User: Here are a target, a RidA family protein from Burkholderiales, and a 63-residue minibinder.

Target: MTESSKQPSTGGHYSLWRRAGGLIFVAGQVPRDPERNIIGDTIEEQTTAVLNNLRLVLEDAGTDFSRLVRVQVYLSDIGEFQRFNTVYAQVIGTAAPVRTTIGCALNGVRIEIDAVAEPGDAPIRPAVNS

Starting binder: MAKIRFRLKGKDYEVSIFPFEFRGKTTFFLFFYYKGKSSVFQFKDEKSARKKMLELLKKYKLI

Here is the predicted structure of the unmutated complex.
């Protein structure tokens, strides 16, 4: 069983992603498997899991990390920001979306991420890595 | 499916090895948290991750 063959599930009445206005809007991803069990214990492990779920949803939508425009990061404990950020940088690679990170209450997880991306069929624009 | 391969937690530190699979390729992440600082290392196999883990634990006299 591989991560690439499983889609994250929704927890309610909403779409995993929608295309509108030339962009793809991705619902908040959490570090849960399709059965809604939490993947990972630490912020590092959960960051890795949530980014993998985001990657799978982007692939389902026909796009990928290189097309990310914006991510919004929600942390249950803002004090874990540096630990989150270290892993985020390693997993996201050369992608350079704009980002906001805030602390807020979350439902049993340490991290949630939503995102906006360009479609895979849009003209490629170089990412800015700085 | 990503699963934690190894975890060890002490008073001022935490270390874990987490396999991450993407497109048929597995990367082994070594997460090392010590006295408020996180470090992350990537390896192609578990043996290399464990070797680095032991080096860090010995370097900081945690074993």
């Amino acid at each position: 069983m591989t991560e690439s063959s499983k889609q994250p599930s929704t927890g309610g009445h909403y779409s995993l992603w929608r295309r509108a206005g030339g962009l793809i809007f991705v619902a908040g991803q959490v570090p849960r498997d399709p059965e809604r069990n939490i993947i990972g214990d630490t912020i590092e492990e959960q960051t890795t899991a949530v980014l993998n779920n985001l990657r799978l949803v982007l692939e389902d939508a026909g796009t990928d990390f290189s097309r990310l425009v914006r991510v919004q990061v929600y942390l249950s404990d803002i004090g874990e920001f540096q630990r989150f950020n270290t892993v985020y940088a390693q997993v996201i690679g050369t992608a350079a979306p704009v980002r906001t990170t805030i602390g807020c209450a979350l439902n049993g997880v340490r991290i949630e991420i939503d995102a906006v991306a360009e479609p895979g069929d849009a003209p490629i624009r170089p990412a800015v890595n700085s | 499916m990503a699963k934690i391969r190894f975890r060890l937690k002490g008073k001022d530190y935490e270390v874990s090895i987490f396999p991450f699979e993407f497109r048929g390729k597995t990367t082994f992440f070594l997460f090392f948290y010590y006295k408020g600082k996180s470090s992350v290392f990537q390896f192609k196999d578990e043996k290399s991750a464990r070797k680095k883990m032991l080096e860090l634990l010995k370097k900081y006299k945690l074993i």

How does the binder sit?

Reply: It lays a β-sheet across the target's helices. Binder Phe18, Phe20, Phe22, Phe29 and Phe31 cover a surface that includes target Glu45, Thr48, Asn52, Arg55, Val87 and Val91. Binder Arg7 forms salt bridges with target Asp41 and Glu45, and binder Arg23 with target Glu59. All structures and binding changes here are computed, and none is confirmed by measurement. Each variant is compared with the template, the leading design at that point.

User: What does A2F do?

Reply: Predicted binding is about unchanged, so the starting design remains the template. In a binder loop, Ala2 only grazes target Ile39, while phenylalanine rests against it to no evident benefit.

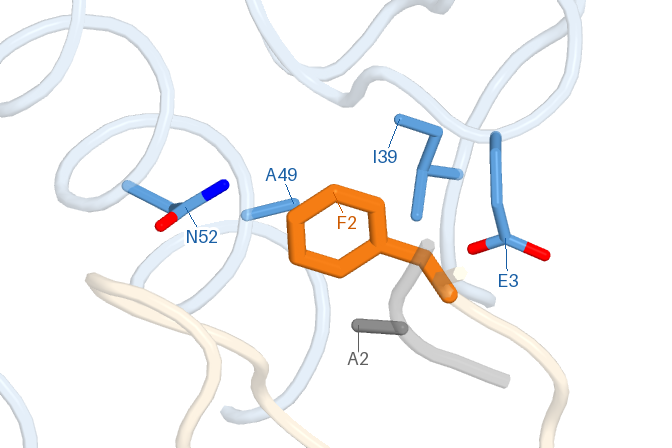
A2F near target Ile39, Ala49 and Asn52, with the old side chain gray, the new one orange and target residues blue. In every panel, a dashed line is a polar contact in that particular model; the text counts only contacts that most of the models share.

User: And A2M?

Reply: It also scores level with the template and is not kept. Methionine reaches target Ile39, Ala49 and Asn52, so extra contact from this loop does not seem to be enough.

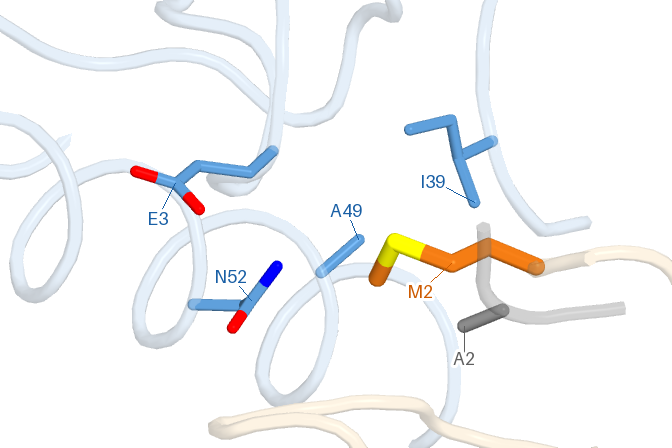
A2M with target Ile39, Ala49 and Asn52.

User: What about E21R?

Reply: No real change in binding is predicted, and Glu21 stays. Either side chain on the binder's second strand merely brushes target Asn52, which may be why reversing the charge matters little.

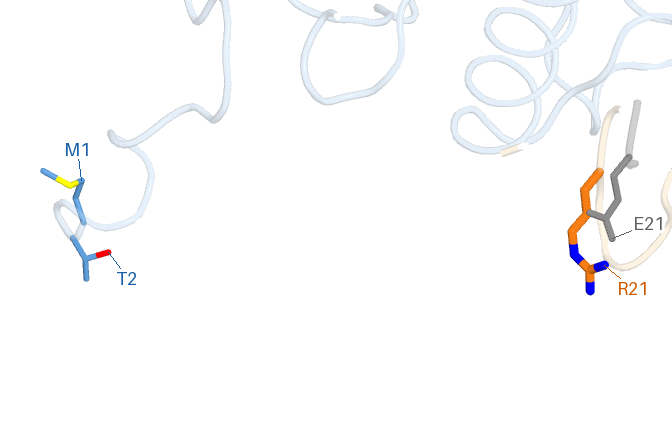
E21R with target Met1 and Thr2.

User: How does F20M fare?

Reply: It is predicted to improve binding greatly and becomes the template. On the second strand, Phe20 lies against target Thr48 and Asn52; methionine keeps both and adds Ala49. The binder's Glu21 backbone also gains a hydrogen bond to target Asn52, and its Phe18 reaches target Gly40. A flexible hydrophobic chain may let the strand settle against the helix better than a rigid ring does.

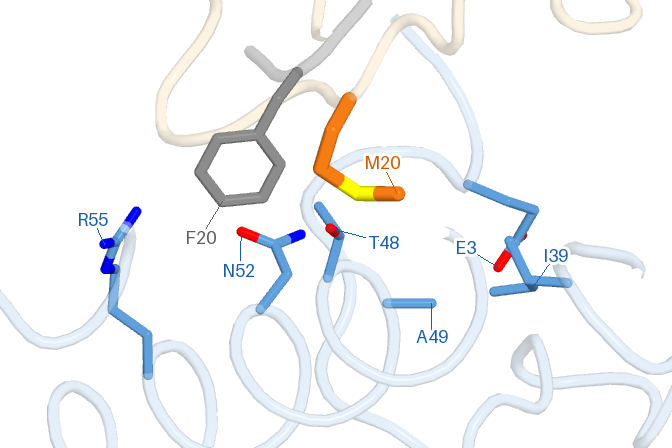
F20M with target Thr48, Ala49 and Asn52.

User: What happens with E14L?

Reply: Predicted binding is stronger, and the replacement is carried forward. Glu14, on the same strand, hardly meets target Thr42, whereas leucine nestles against Thr42 and Glu44. It plausibly helps by covering their nonpolar carbons and removing a negative charge beside an acidic patch. Binder Lys9 also takes over from Arg5 and Arg7 in pairing with target Asp41.

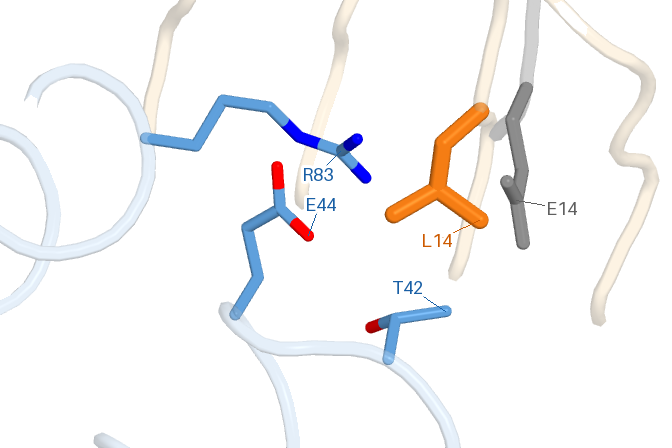
E14L with target Thr42, Glu44 and Arg83.

User: And L14D/V40A?

Reply: The pair scores below the template and is dropped. Asp14 loses target Glu44 and scarcely reaches Thr42. On the binder's fourth strand, Ala40 keeps target Val87 and Gln90 but gives up valine's contact with Thr86. Returning an acid to the acidic patch is a plausible cause, though the two effects are not separated.

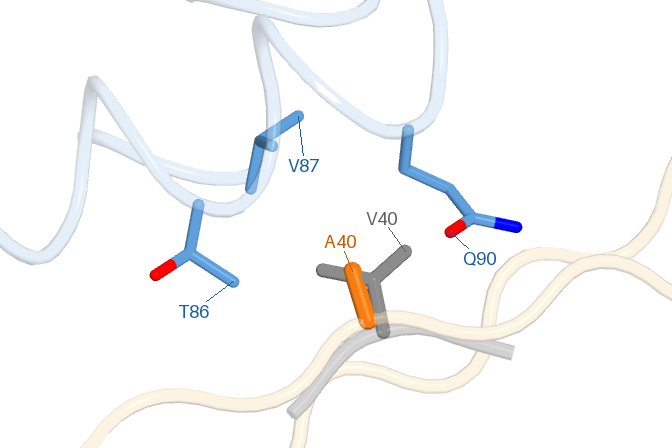
V40A with target Thr86, Val87 and Gln90.

User: What does F31H do?

Reply: It is predicted to impair binding severely, so Phe31 stays. From the third strand, phenylalanine spans target Glu44, Glu45 and Val87. Histidine keeps the glutamates and hydrogen-bonds to target Thr48, but leaves Val87. The new bond apparently cannot make up for a smaller, more polar ring.

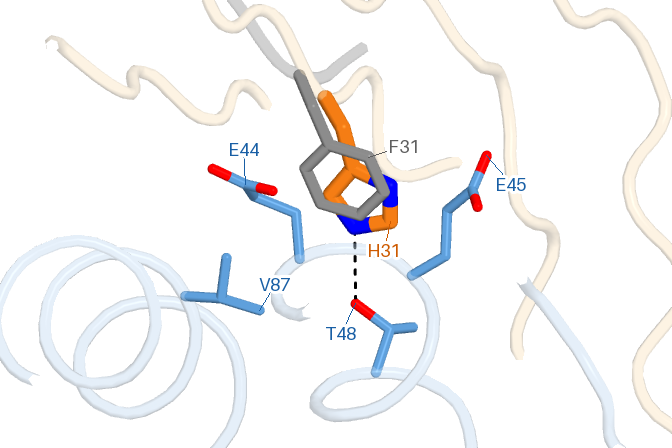
F31H with target Glu44, Glu45, Thr48 and Val87.

User: How about F22Q/R23N?

Reply: Predicted binding is far weaker, and the template stands. Binder Phe22 normally leans on target Arg55 and Leu56, while Arg23, in the next loop, pairs with target Glu59. The variant has no reliable placement, so its contacts are unknown. Losing the ring, the charge or both could be responsible.

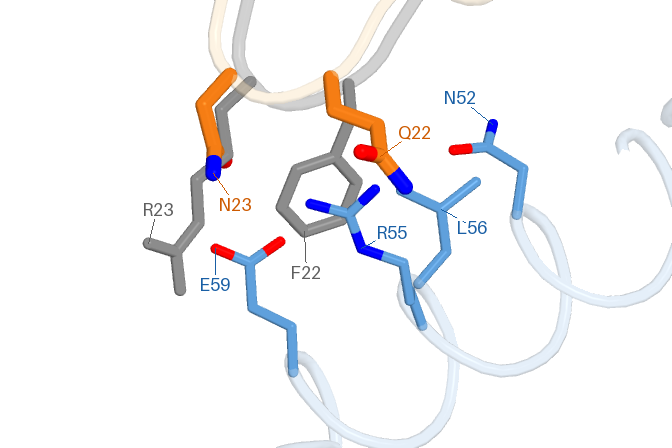
F22Q/R23N laid onto the template's pose, with target Asn52, Arg55, Leu56 and Glu59.

User: And D12N?

Reply: It scores far below the template and is set aside, with no dependable bound arrangement. Binder Asp12 sits in a loop without lasting target contact, so the interface does not explain this result.

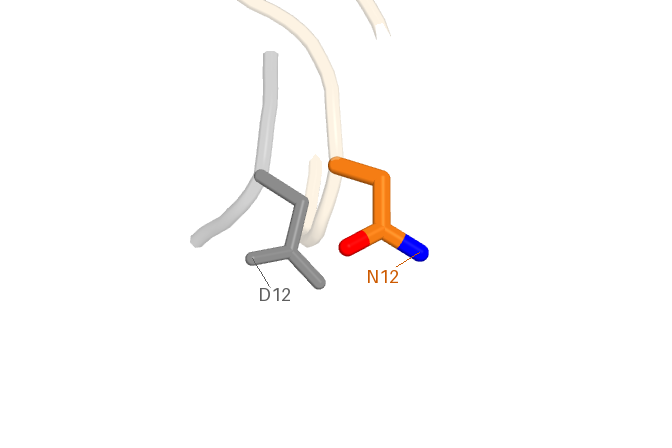
D12N laid onto the template's pose, with no target residue close enough to draw.

User: What about F31H/S38Q?

Reply: Together they are predicted to diminish binding sharply, and neither is kept. On the fourth strand, Ser38 touches target Thr86; glutamine adds hydrogen bonds to target Glu44 and the Arg83 backbone. His31 again trades target Val87 for a bond to Thr48, and binder Met20 loses Thr48. The added polar contacts do not rescue the histidine variant.

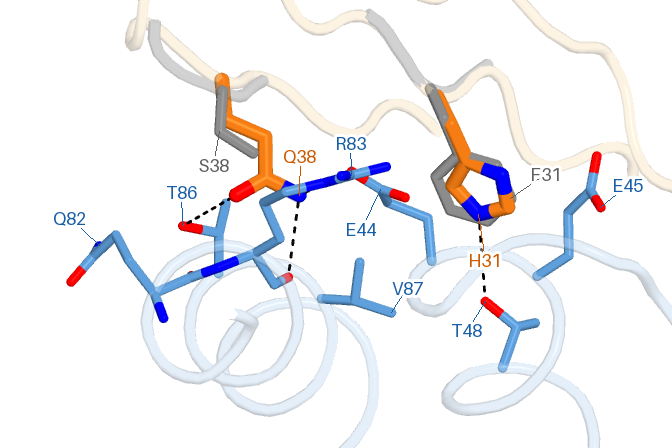
F31H/S38Q with target Glu44, Glu45, Thr48, Arg83, Thr86 and Val87.

User: How does R7K/V40A do?

Reply: This pair is predicted to boost binding and becomes the template. On the first strand, Arg7 pairs only with target Glu45, whereas lysine bridges both Asp41 and Glu45. Ala40 releases target Thr86, which now hydrogen-bonds to binder Ser38, and binder Gln42 gains a bond to the target's Gln90 backbone. Better charge pairing or a closer fit of the fourth strand could explain the gain, but neither replacement is tested alone.

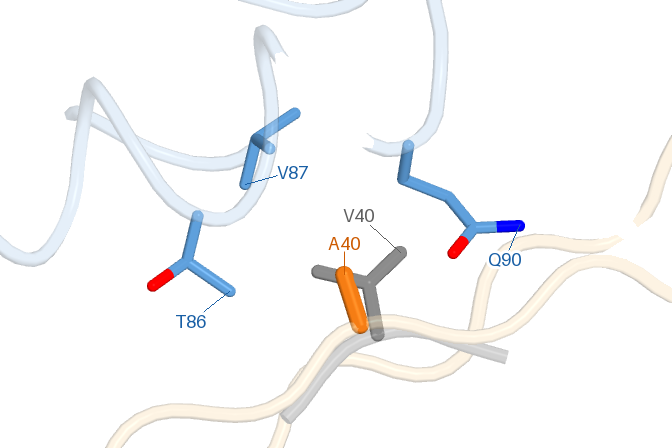
V40A with target Thr86, Val87 and Gln90.

User: What does Q42R do?

Reply: Predicted binding is weaker, so Gln42 remains on the fourth strand. Arginine preserves glutamine's contacts with target Gln90 and adds hydrogen bonds to its side chain and the Val91 backbone. The contacts do not account for the decline, though shielding a charge from water may carry a cost.

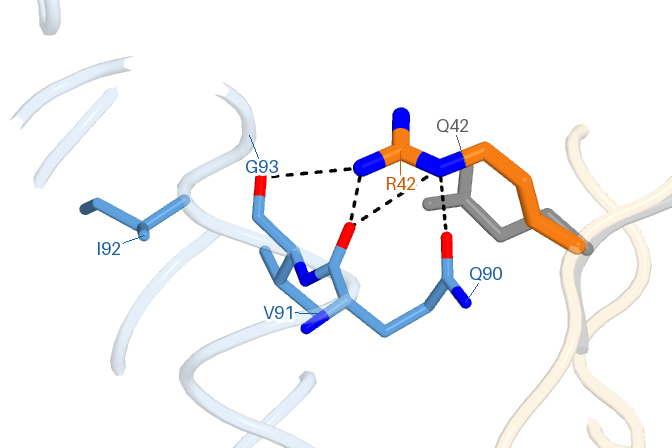
Q42R with target Gln90 and Val91.

User: What about F31H on the current template?

Reply: It scores below this template too, by a plain rather than a large margin, and is not adopted. His31 bonds to target Thr48 and lets go of Val87. Binder Ser16 also loses its hydrogen bond to target Glu45, and Met20 its contact with Thr48, suggesting a disturbance that spreads across the sheet.

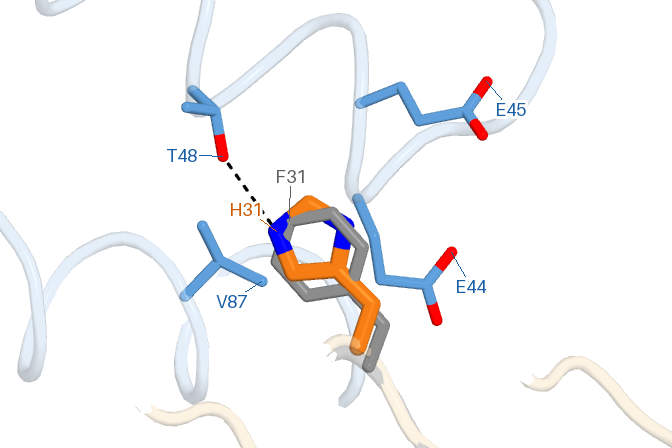
F31H with target Glu44, Glu45, Thr48 and Val87.

User: And F18V?

Reply: It is predicted to impair binding greatly, so Phe18 stays. The ring reaches from the second strand to target Gly40, Glu45 and Thr48, while valine retains only Thr48. Hydrogen bonds from binder Ser16 and the Glu21 backbone disappear too. Hydrophobicity alone seems insufficient here without the ring's size.

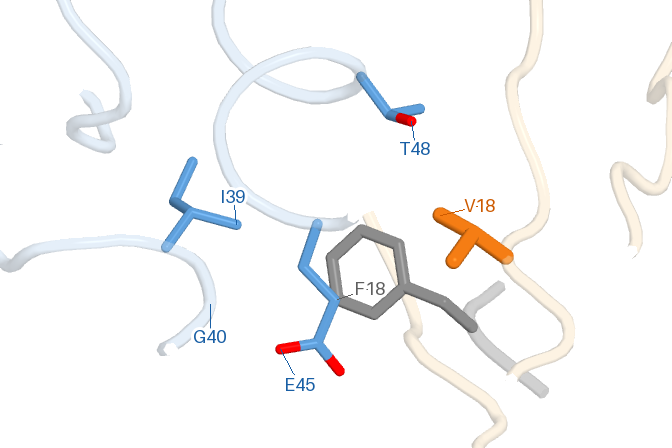
F18V with target Ile39, Gly40, Glu45 and Thr48.

User: How does F31H/Q42R fare?

Reply: It scores far below the template and is discarded, consistent with each replacement's result alone. Arg42 bonds to the backbone of target Gln90 and Val91. His31 bonds to target Thr48 and this time keeps Val87 but loses Glu45, so missing Val87 may be only part of histidine's problem.

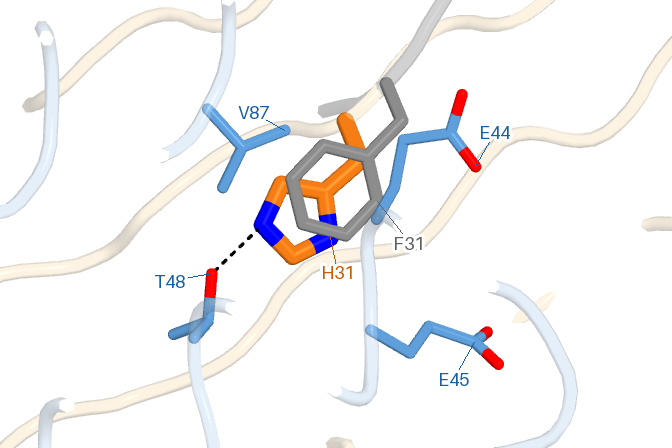
F31H with target Glu44, Glu45, Thr48 and Val87.

User: What happens with F31K?

Reply: Predicted binding is much weaker, and the template holds. The variant cannot be placed on the target with confidence. Lysine might seem suited to target Glu44 and Glu45, but the position probably needs a broad nonpolar face against their side-chain carbons and Val87.

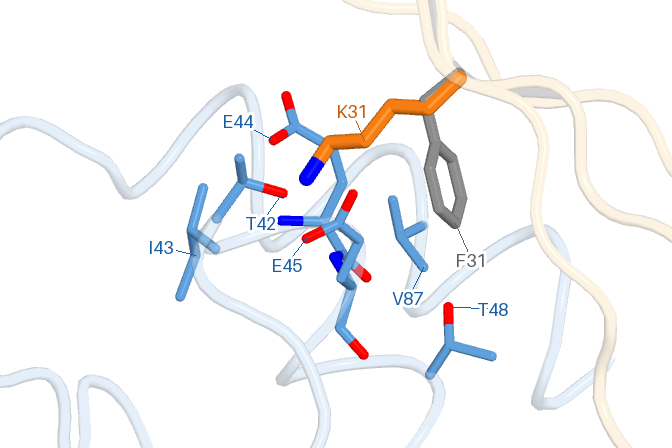
F31K laid onto the template's pose, with target Glu44, Glu45, Thr48 and Val87.

User: And F22M/F31H?

Reply: The combination is predicted to diminish binding substantially and is not carried forward. In this template, Phe22 covers target Asn52, Arg55, Leu56 and Glu59, while methionine keeps only Arg55. His31 once more exchanges target Val87 for a bond to Thr48. The drop exceeds that of F31H alone, suggesting that the ring at binder position 22 contributes as well.

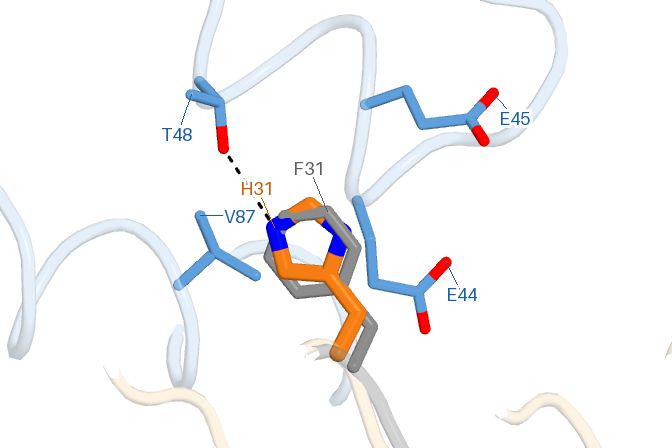
F31H with target Glu44, Glu45, Thr48 and Val87.

User: What does D12N do on this template?

Reply: Predicted binding is essentially unchanged, and Asp12 stays. Neither side chain holds a steady contact with the target. The earlier large drop may therefore reflect that template or uncertainty in the prediction, rather than a need for aspartate.

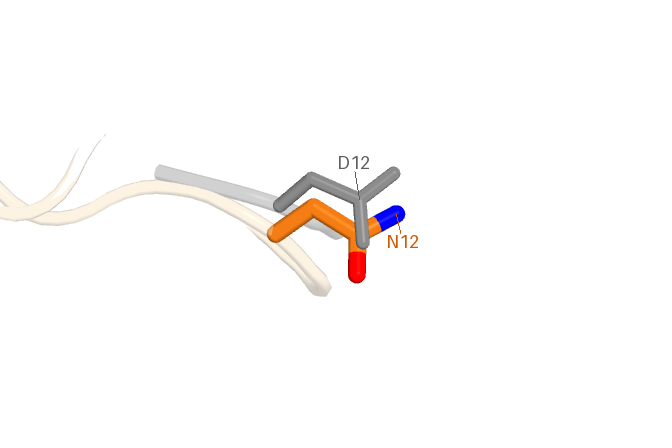
D12N, with no target residue close enough to draw.

User: Which design comes out best overall?

Reply: The one carrying R7K/E14L/F20M/V40A. It scores far above the start, and its interface is predicted with confidence.

Final binder: MAKIRFKLKGKDYLVSIFPMEFRGKTTFFLFFYYKGKSSAFQFKDEKSARKKMLELLKKYKLI

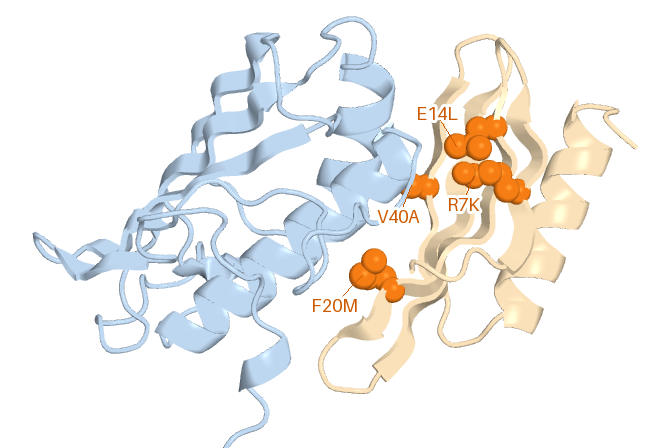
The final complex, with the target pale blue, the binder pale orange and side chains that differ from the start as orange spheres.

User: What does this target want from a binder?

Reply: The predictions favor a hydrophobic sheet face with side chains fitted to each site. On the binder, that means phenylalanine at 18 over target Gly40, Glu45 and Thr48, phenylalanine at 31 over Glu44, Glu45 and Val87, and flexible methionine at 20 against Thr48, Ala49 and Asn52. Leucine at 14 suits target Thr42 and Glu44, and phenylalanine at 22 probably suits the patch around Arg55 and Leu56.

Around that face, the favored design pairs binder Lys7 and Lys9 with the target's acidic Asp41 region, and Arg23 with target Glu59. Its Ala40 and Gln42 meet target Gln90. Support for Lys7, Arg23 and Ala40 comes only from paired replacements, and Lys9 is never varied.

The predictions argue against histidine or lysine at binder position 31, valine at 18, an acid at 14 and arginine at 42. The replacements at 2 and 21 offer little, and extra hydrogen bonds are not expected to compensate for a poorer hydrophobic fit.